# Nanobody design against a DUF493 domain-containing protein

Target, a DUF493 domain-containing protein from Flavobacteriales: MKKSSLKDFEKLRNDLEKYQEWPSDYIFKFIIDNNHNKKEELLSKFDLTLCRLSTKESSNKKYVSITLIKHMIGPKEVIDKYLEVSKIDGIISL

Starting nanobody (VHH), numbered sequentially along the chain: QVQLQESGGGLVQAGGSLRLSCAASGSTSSIAAMGWYRQAPGKEREQVAGINDYGLTNYADSVKGRFTISRDNDTVYLQMNSLKPEDTAVYYCAAFVIGPEGSNDFPAYWGQGTQVTVSS

A model of the two together, with the target as the first chain:
Amino acid sequence: MKKSSLKDFEKLRNDLEKYQEWPSDYIFKFIIDNNHNKKEELLSKFDLTLCRLSTKESSNKKYVSITLIKHMIGPKEVIDKYLEVSKIDGIISL
Amino acid sequence: QVQLQESGGGLVQAGGSLRLSCAASGSTSSIAAMGWYRQAPGKEREQVAGINDYGLTNYADSVKGRFTISRDNDTVYLQMNSLKPEDTAVYYCAAFVIGPEGSNDFPAYWGQGTQVTVSS
């Protein structure tokens, strides 16, 4: 399980190391069900005083897109955040 | 424009397995993630599983440990094991595209759906 998860991020790690300077702002984008508890669960993973947050509902209002921009030290911090949020039921990380 | 074609649905006994496939065609380079959703009669459509360009997978709690999503180029698969009658639904493939922040179309594309029926 853990080794498989690390392999799942190899492409992302390589791209982050190759195409971005660090530290820098990173843009996270997620799709979740339009559900108050689910939104709060996701946002609780972030210190919102350190993020720029925007949200948008899908046209049928069943889903919400959440964008968070946060200053990140390096690729490891980004990948750790993706691992943390991936446990949220039904989340899509873009 | 992206077109999604599902296959692999059918009738199976409880405890059995099915493998769904979804082939994407058209402007597929714009796809950021693909996933499977399902809708049982009288219920709202719900997310089952998703996978993005980096291979990050996500699952609904109801299917964790039983279903596995995987991707090979522009084809996404859903391996469904230990099927239960409550998994009976129409399964839809969906695609998410990279778009302007003002876009409200997500998922941006849906397949036609494939029926999965699990008998007890």

All structures and changes in binding described here are computed predictions, not measurements.

## CDR3 and the neighboring CDR2

The first variant, G102V, replaces a binder CDR3 glycine that only grazes target K56. It is predicted to bind on par with the starting design, which remains the reference, the best design so far. V102 makes a backbone hydrogen bond to K56 while binder N104 loses touch with that lysine, so gain and loss may cancel.

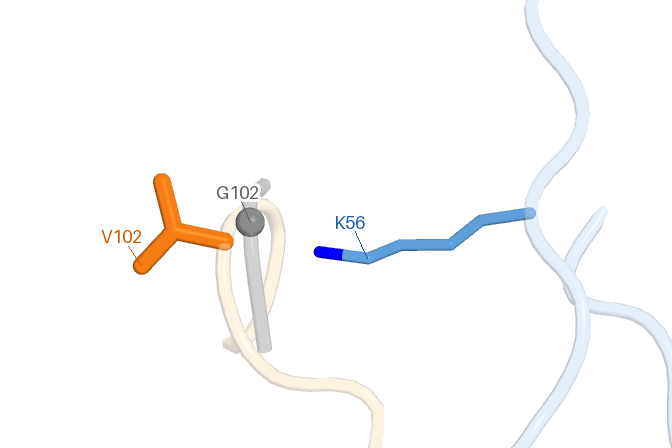
G102V near target K56, with the old side chain in gray, the new one in orange and target residues in blue. Each close-up shows one of several predicted models, with close polar atoms joined by dashes; a bond that most other predictions lack is treated as absent in the text.

G55D/F96W changes binder G55 in CDR2, which brushes target D8, and F96 in CDR3, which rests against target I31, I92 and L94. The predicted verdict is reduced binding, and the reference stays. The variant cannot be placed reliably. Aspartate may repel D8, or tryptophan may crowd the hydrophobic patch.

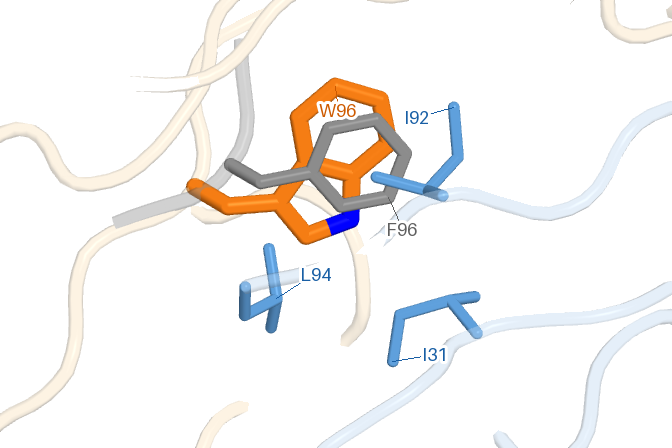
F96W with target I31, I92 and L94.

In Y59L/N104P, binder Y59 is only just in reach of target D89 and G90, while N104 lies along target K56, S58 and S59 and shares a backbone hydrogen bond with S59. The pair is predicted to strengthen binding and becomes the reference. L59 skims D89 and P104 has no lasting contact, but binder D105 now bonds to the S59 backbone and F106 reaches K56. Proline may help shape the loop, though neither substitution is tested alone.

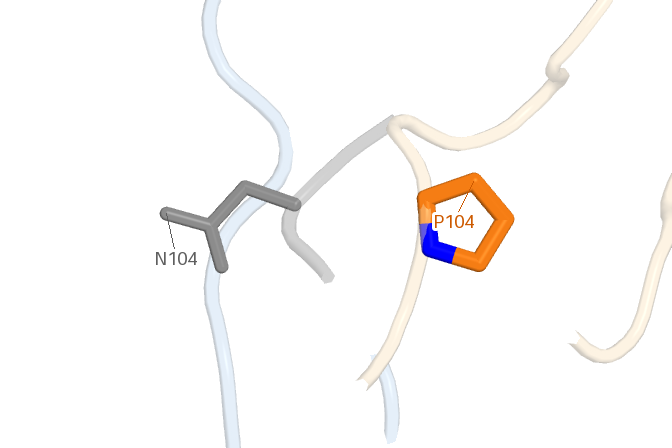
N104P, with the old binder laid onto the new pose and no target residue close enough to draw.

G55K/F96V returns to the binder glycine near target D8 and the phenylalanine on target I31, I92 and L94. Set against the reference, this variant is expected to bind more weakly and is dropped. K55 hardly reaches D8, V96 keeps only L94, and binder F106 loses target K56 and E57. Valine is plausibly too small for the patch, although the lysine may share the blame.

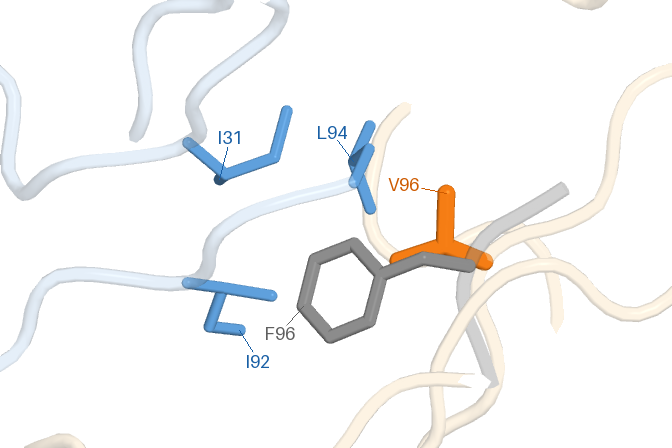
F96V with target I31, I92 and L94.

## CDR2 against the target's helices and terminal loop

N58S shortens a binder asparagine that hydrogen-bonds to the backbone of target S86, I88 and G90 and lies against G90 and I91. Predicted binding is level with the reference, which is kept. S58 bonds to the I91 backbone instead, and binder K64 gains a bond to the backbone of target K87. A small polar side chain seems able to find another partner along this exposed backbone.

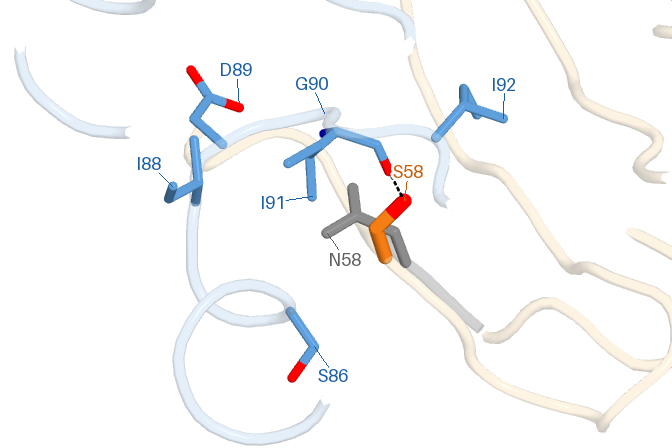
N58S beside target S86 and the stretch from I88 to I92.

Y54L replaces the binder tyrosine that sits on target L12. The computed verdict is reduced binding, so the reference is unchanged. L54 touches both L12 and target Y82, and nearby binder residues add contacts, so the contacts do not explain the loss.

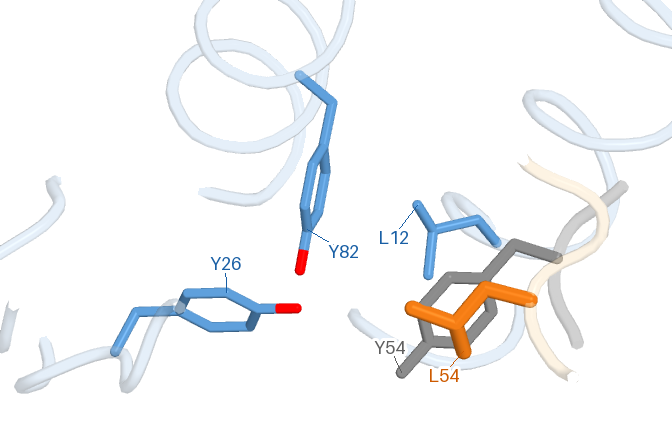
Y54L with target L12, Y26 and Y82.

Y54L/L56I/G102V/S103T combines changes in both loops. Binder Y54 contacts target L12, L56 contacts target F9 and Y82, G102 has no stable partner, and S103 bonds through its backbone to target K56. Together the substitutions are predicted to strengthen binding, and all four enter the reference.

L54 covers L12 and Y82, I56 meets F9, Y82 and target S93, and binder N52 settles against target S93 and L94. V102 stays free, and T103 only brushes target K29 and K56. The aliphatic pair may fit the hydrophobic helix surface well together, but no single change can take the credit. Earlier, Y54L alone was unfavorable and G102V alone was neutral, so context appears to matter.

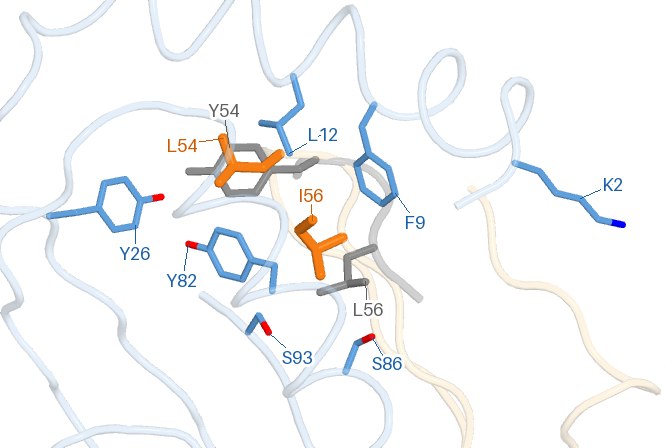
L56I and Y54L with target residues including F9, L12, Y82 and S93.

## CDR3 against the target's strands

N58S/D105W/F106R/P107L alters the binder asparagine at target S86 and I91, along with a run of CDR3. There, D105 hydrogen-bonds to target S59, P107 leans on target Y63, and F106 nestles among target I31, E57, S58, Y63, V64 and S65. Compared with the reference, the variant is predicted to bind far more weakly and is set aside. No dependable pose emerges. N58S was tolerated earlier, which points toward the CDR3 changes, perhaps the charge placed in the phenylalanine's site.

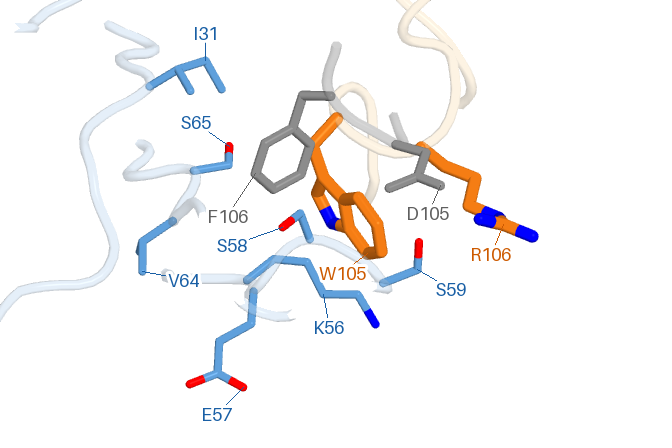
F106R and D105W laid onto the earlier design's pose, near target I31, K56 to S59, V64 and S65.

F96M changes only the binder ring that covers target I31, I92 and L94. Binding is likely much looser than in the reference, which stands. M96 retains just L94, binder Y37 loses target Y63, and F106 shifts from target E57 and S58 toward I92. As with valine, hydrophobicity alone seems insufficient without the broad, flat ring.

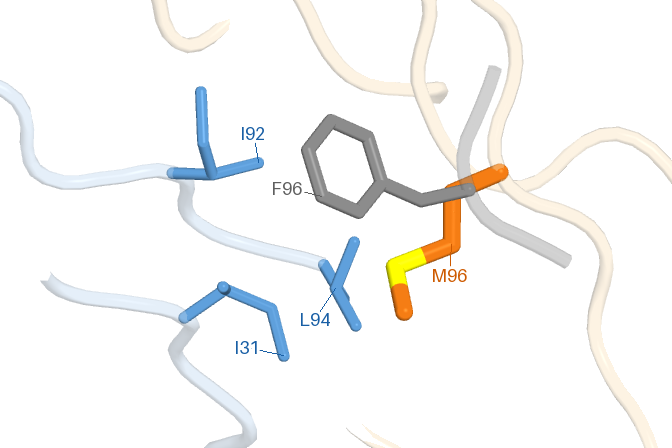
F96M with target I31, I92 and L94.

E101R reverses the charge of a binder CDR3 residue with no persistent target contact. The predicted verdict is sharply reduced binding, and the glutamate stays. R101 has no lasting contact either, so the contacts offer no explanation. Longer-range repulsion from the lysine-rich target is one possibility.

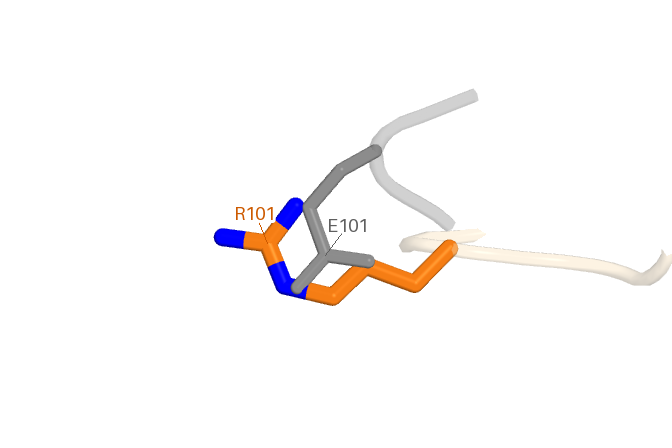
E101R, with no target residue close enough to draw.

G99L adds a side chain at another binder CDR3 position that makes no regular contact with the target. Its modelled effect is to strengthen binding, and it joins the reference. L99 also stays clear of the target, but binder A33 now meets target L94 and N58 bonds to target S86. Replacing a flexible glycine may steady the loop and help indirectly.

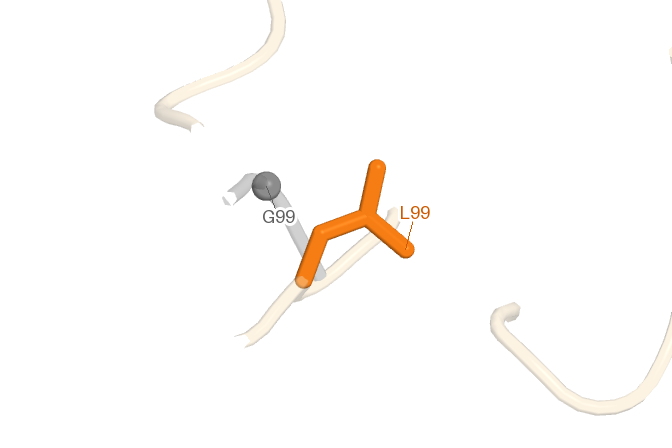
G99L, with no target residue near enough to be shown.

F106S removes the binder ring enclosed by target I31, K56, E57, S58, Y63, V64 and S65. Against the reference, the variant is expected to bind far more weakly and is not kept. S106 touches only Y63, and the contacts that arrived with G99L disappear. New hydrogen bonds from binder T103 to target K29 and from the P104 backbone to S65 apparently cannot make up for the vacated site.

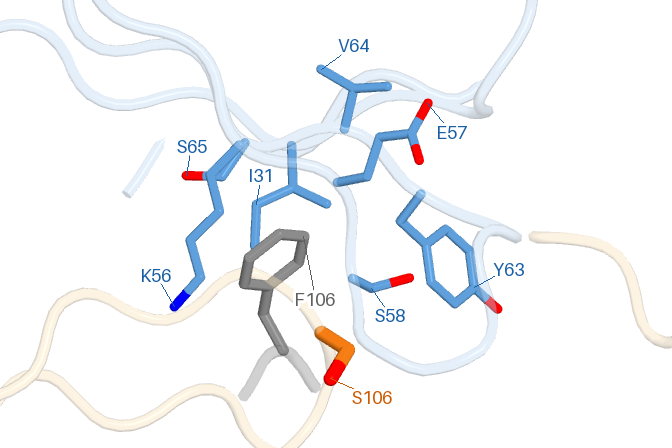
F106S with target I31, K56 to S58 and Y63 to S65.

## Across the binding face

In G50D/T57K/F96E/T103L, binder G50 and T57 lightly touch target I92 and S86, respectively, F96 covers target I31, I92 and L94, and T103 rests on target K56. Predicted binding is far looser, leaving the reference in place. The complex has no reliable arrangement. Acidic groups beside hydrophobic I92 would be costly to bury, though the individual effects cannot be separated.

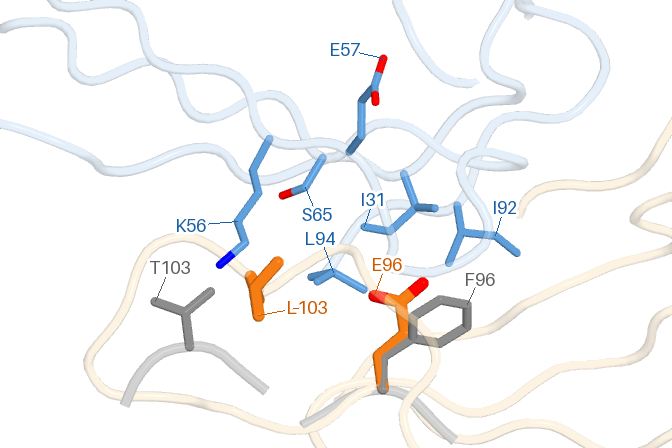
T103L and F96E laid onto the earlier design's pose, near target residues including I31, K56, I92 and L94.

N52K/I56S/T57Y/P107W changes binder N52, which bonds to the target S93 backbone and touches L94, and I56, now against target L12 and Y82. It also replaces T57, at the edge of target S86, and P107, on target Y63. The computed verdict is greatly reduced binding, and none of these is retained. The pose is too uncertain to read. Lysine may not fit the asparagine's site, serine offers little hydrophobic surface, and either new ring could clash.

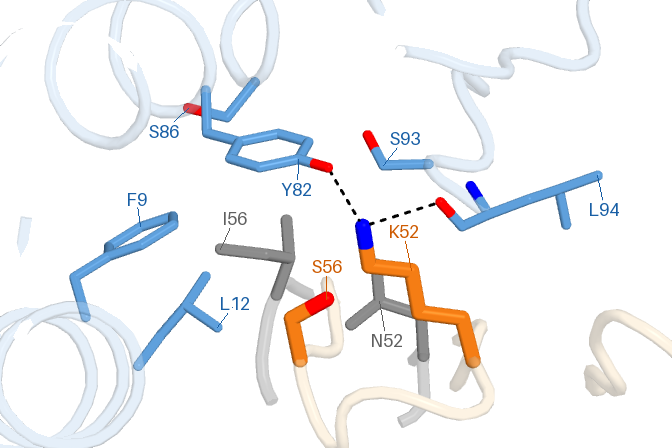
N52K and I56S with target F9, L12, Y82, S86, S93 and L94.

A33W/F106M enlarges a binder CDR1 alanine touching target L94 and replaces the ring lodged between target I31, K56 to S58 and Y63 to S65. The pair is predicted to weaken binding greatly, so the reference holds. The binder shifts, with W33 on target I92 and L94 and M106 touching only Y63, which binder Y37 loses. Tryptophan may push the binder out of position, methionine may fill its site poorly, or both.

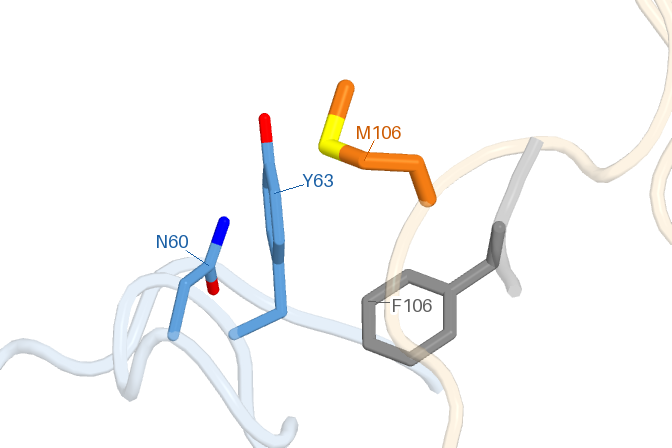
F106M near target N60 and Y63, with the old binder laid onto the new pose.

## Side-chain fit in CDR2 and CDR3

N58G/T103R changes binder N58, which now bonds to target S86 and the S93 backbone while touching I91, and T103, which lies on target K56. Relative to the reference, the variant is modelled as a weaker binder and is dropped. G58 scarcely reaches S86 and I91, while R103 makes a backbone bond to K56. Losing the asparagine's hydrogen bonds is a plausible cause, but so is putting arginine beside a lysine.

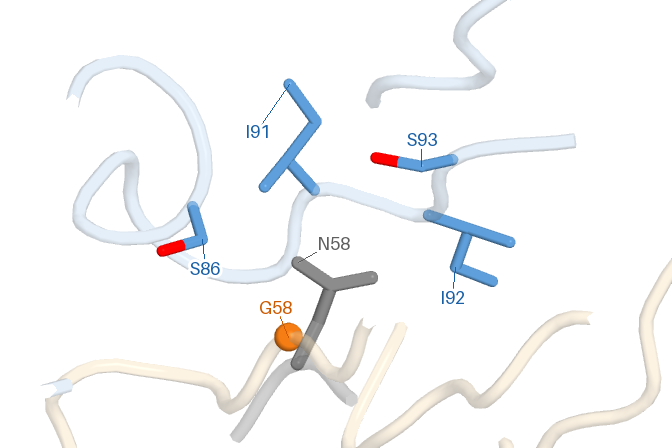
N58G with target S86, I91, I92 and S93.

N58V puts a nonpolar side chain in place of that binder asparagine between target S86, I91 and S93. Binding is likely far looser, and the reference keeps N58. V58 touches only target G90, binder Q47 moves its hydrogen bond from the I91 backbone to G90, and A33 loses target L94. Together with the serine and glycine variants, this suggests that the position needs a hydrogen-bonding side chain.

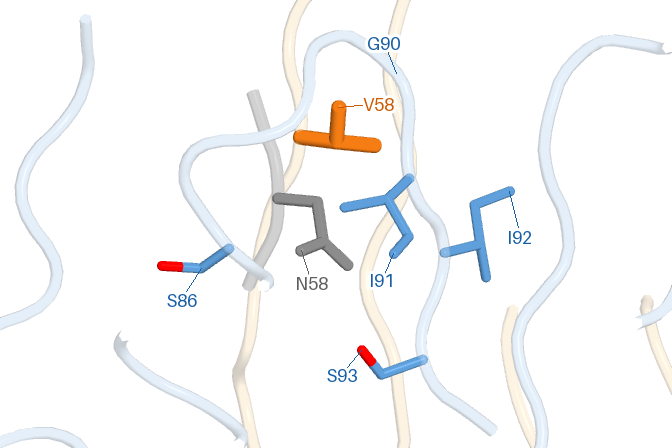
N58V with target S86 and G90 to S93.

L54V shortens the binder leucine spanning target L12 and Y82. The predicted verdict is much reduced binding, so leucine stays. V54 reaches only L12, and binder Q47 loses its bond to the target I91 backbone. Since tyrosine to leucine was also unfavorable alone, side-chain size may matter more here than the Y82 contact itself.

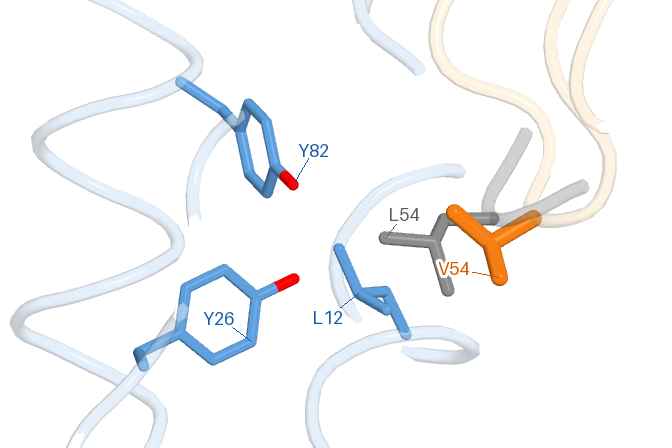
L54V with target L12, Y26 and Y82.

F106H substitutes a smaller, polar ring for the binder phenylalanine amid target I31, K56 to S58 and Y63 to S65. The expected effect is to weaken binding severely, and the reference is unchanged. H106 merely skims S58 and Y63, and binder A33, Q47 and N58 lose contacts too. The site appears to need a ring that is both large and nonpolar.

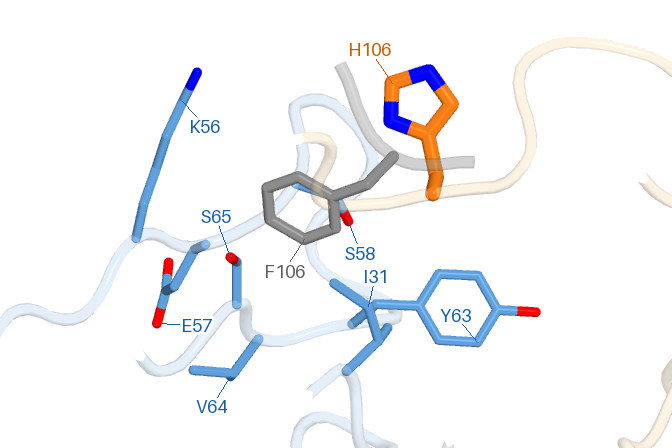
F106H with target I31, K56 to S58 and Y63 to S65.

## The assembled interface

The best design overall carries Y54L/L56I/Y59L/G99L/G102V/S103T/N104P. It has a confidently modelled interface and is predicted to bind far better than the starting design.

Its sequence is: QVQLQESGGGLVQAGGSLRLSCAASGSTSSIAAMGWYRQAPGKEREQVAGINDLGITNLADSVKGRFTISRDNDTVYLQMNSLKPEDTAVYYCAAFVILPEVTPDFPAYWGQGTQVTVSS

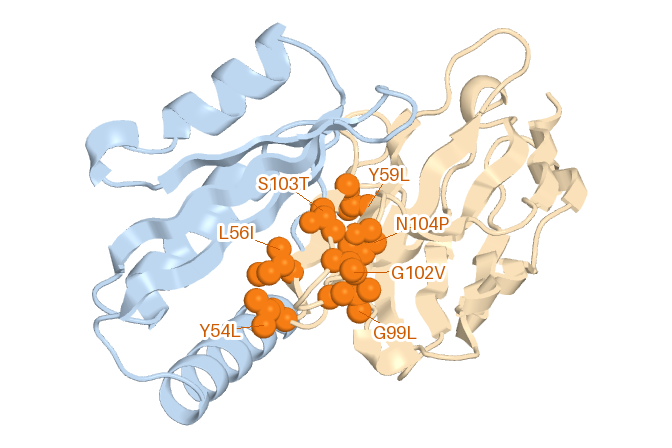
The whole final complex, with the target in pale blue, the binder in pale orange and side chains that differ from the start as orange spheres.

## What the target wants from a binder

The predictions favor phenylalanine at binder 96, over target I31, I92 and L94, and at binder 106, between target I31, K56 to S58 and Y63 to S65. In CDR2 they favor sizeable hydrophobic residues against target L12 and Y82, with L54 and I56 performing well as part of a combination. Binder 58 suits a small hydrogen-bonding residue, asparagine or serine, facing the stretch from target S86 to S93.

Supporting contacts, not tested individually, come from binder N52 and Q47 on the backbone of the target's terminal loop, D105 on target S59, and Y37 and P107 on target Y63. Binder E44 also forms a salt bridge with target K62. Away from direct contact, the predictions favor L99 and, less certainly, P104, perhaps because they restrain CDR3.

They disfavor smaller, more flexible or polar replacements for either phenylalanine, valine at binder 54 or 58, and arginine in place of binder E101, even though that residue makes no steady contact with the target.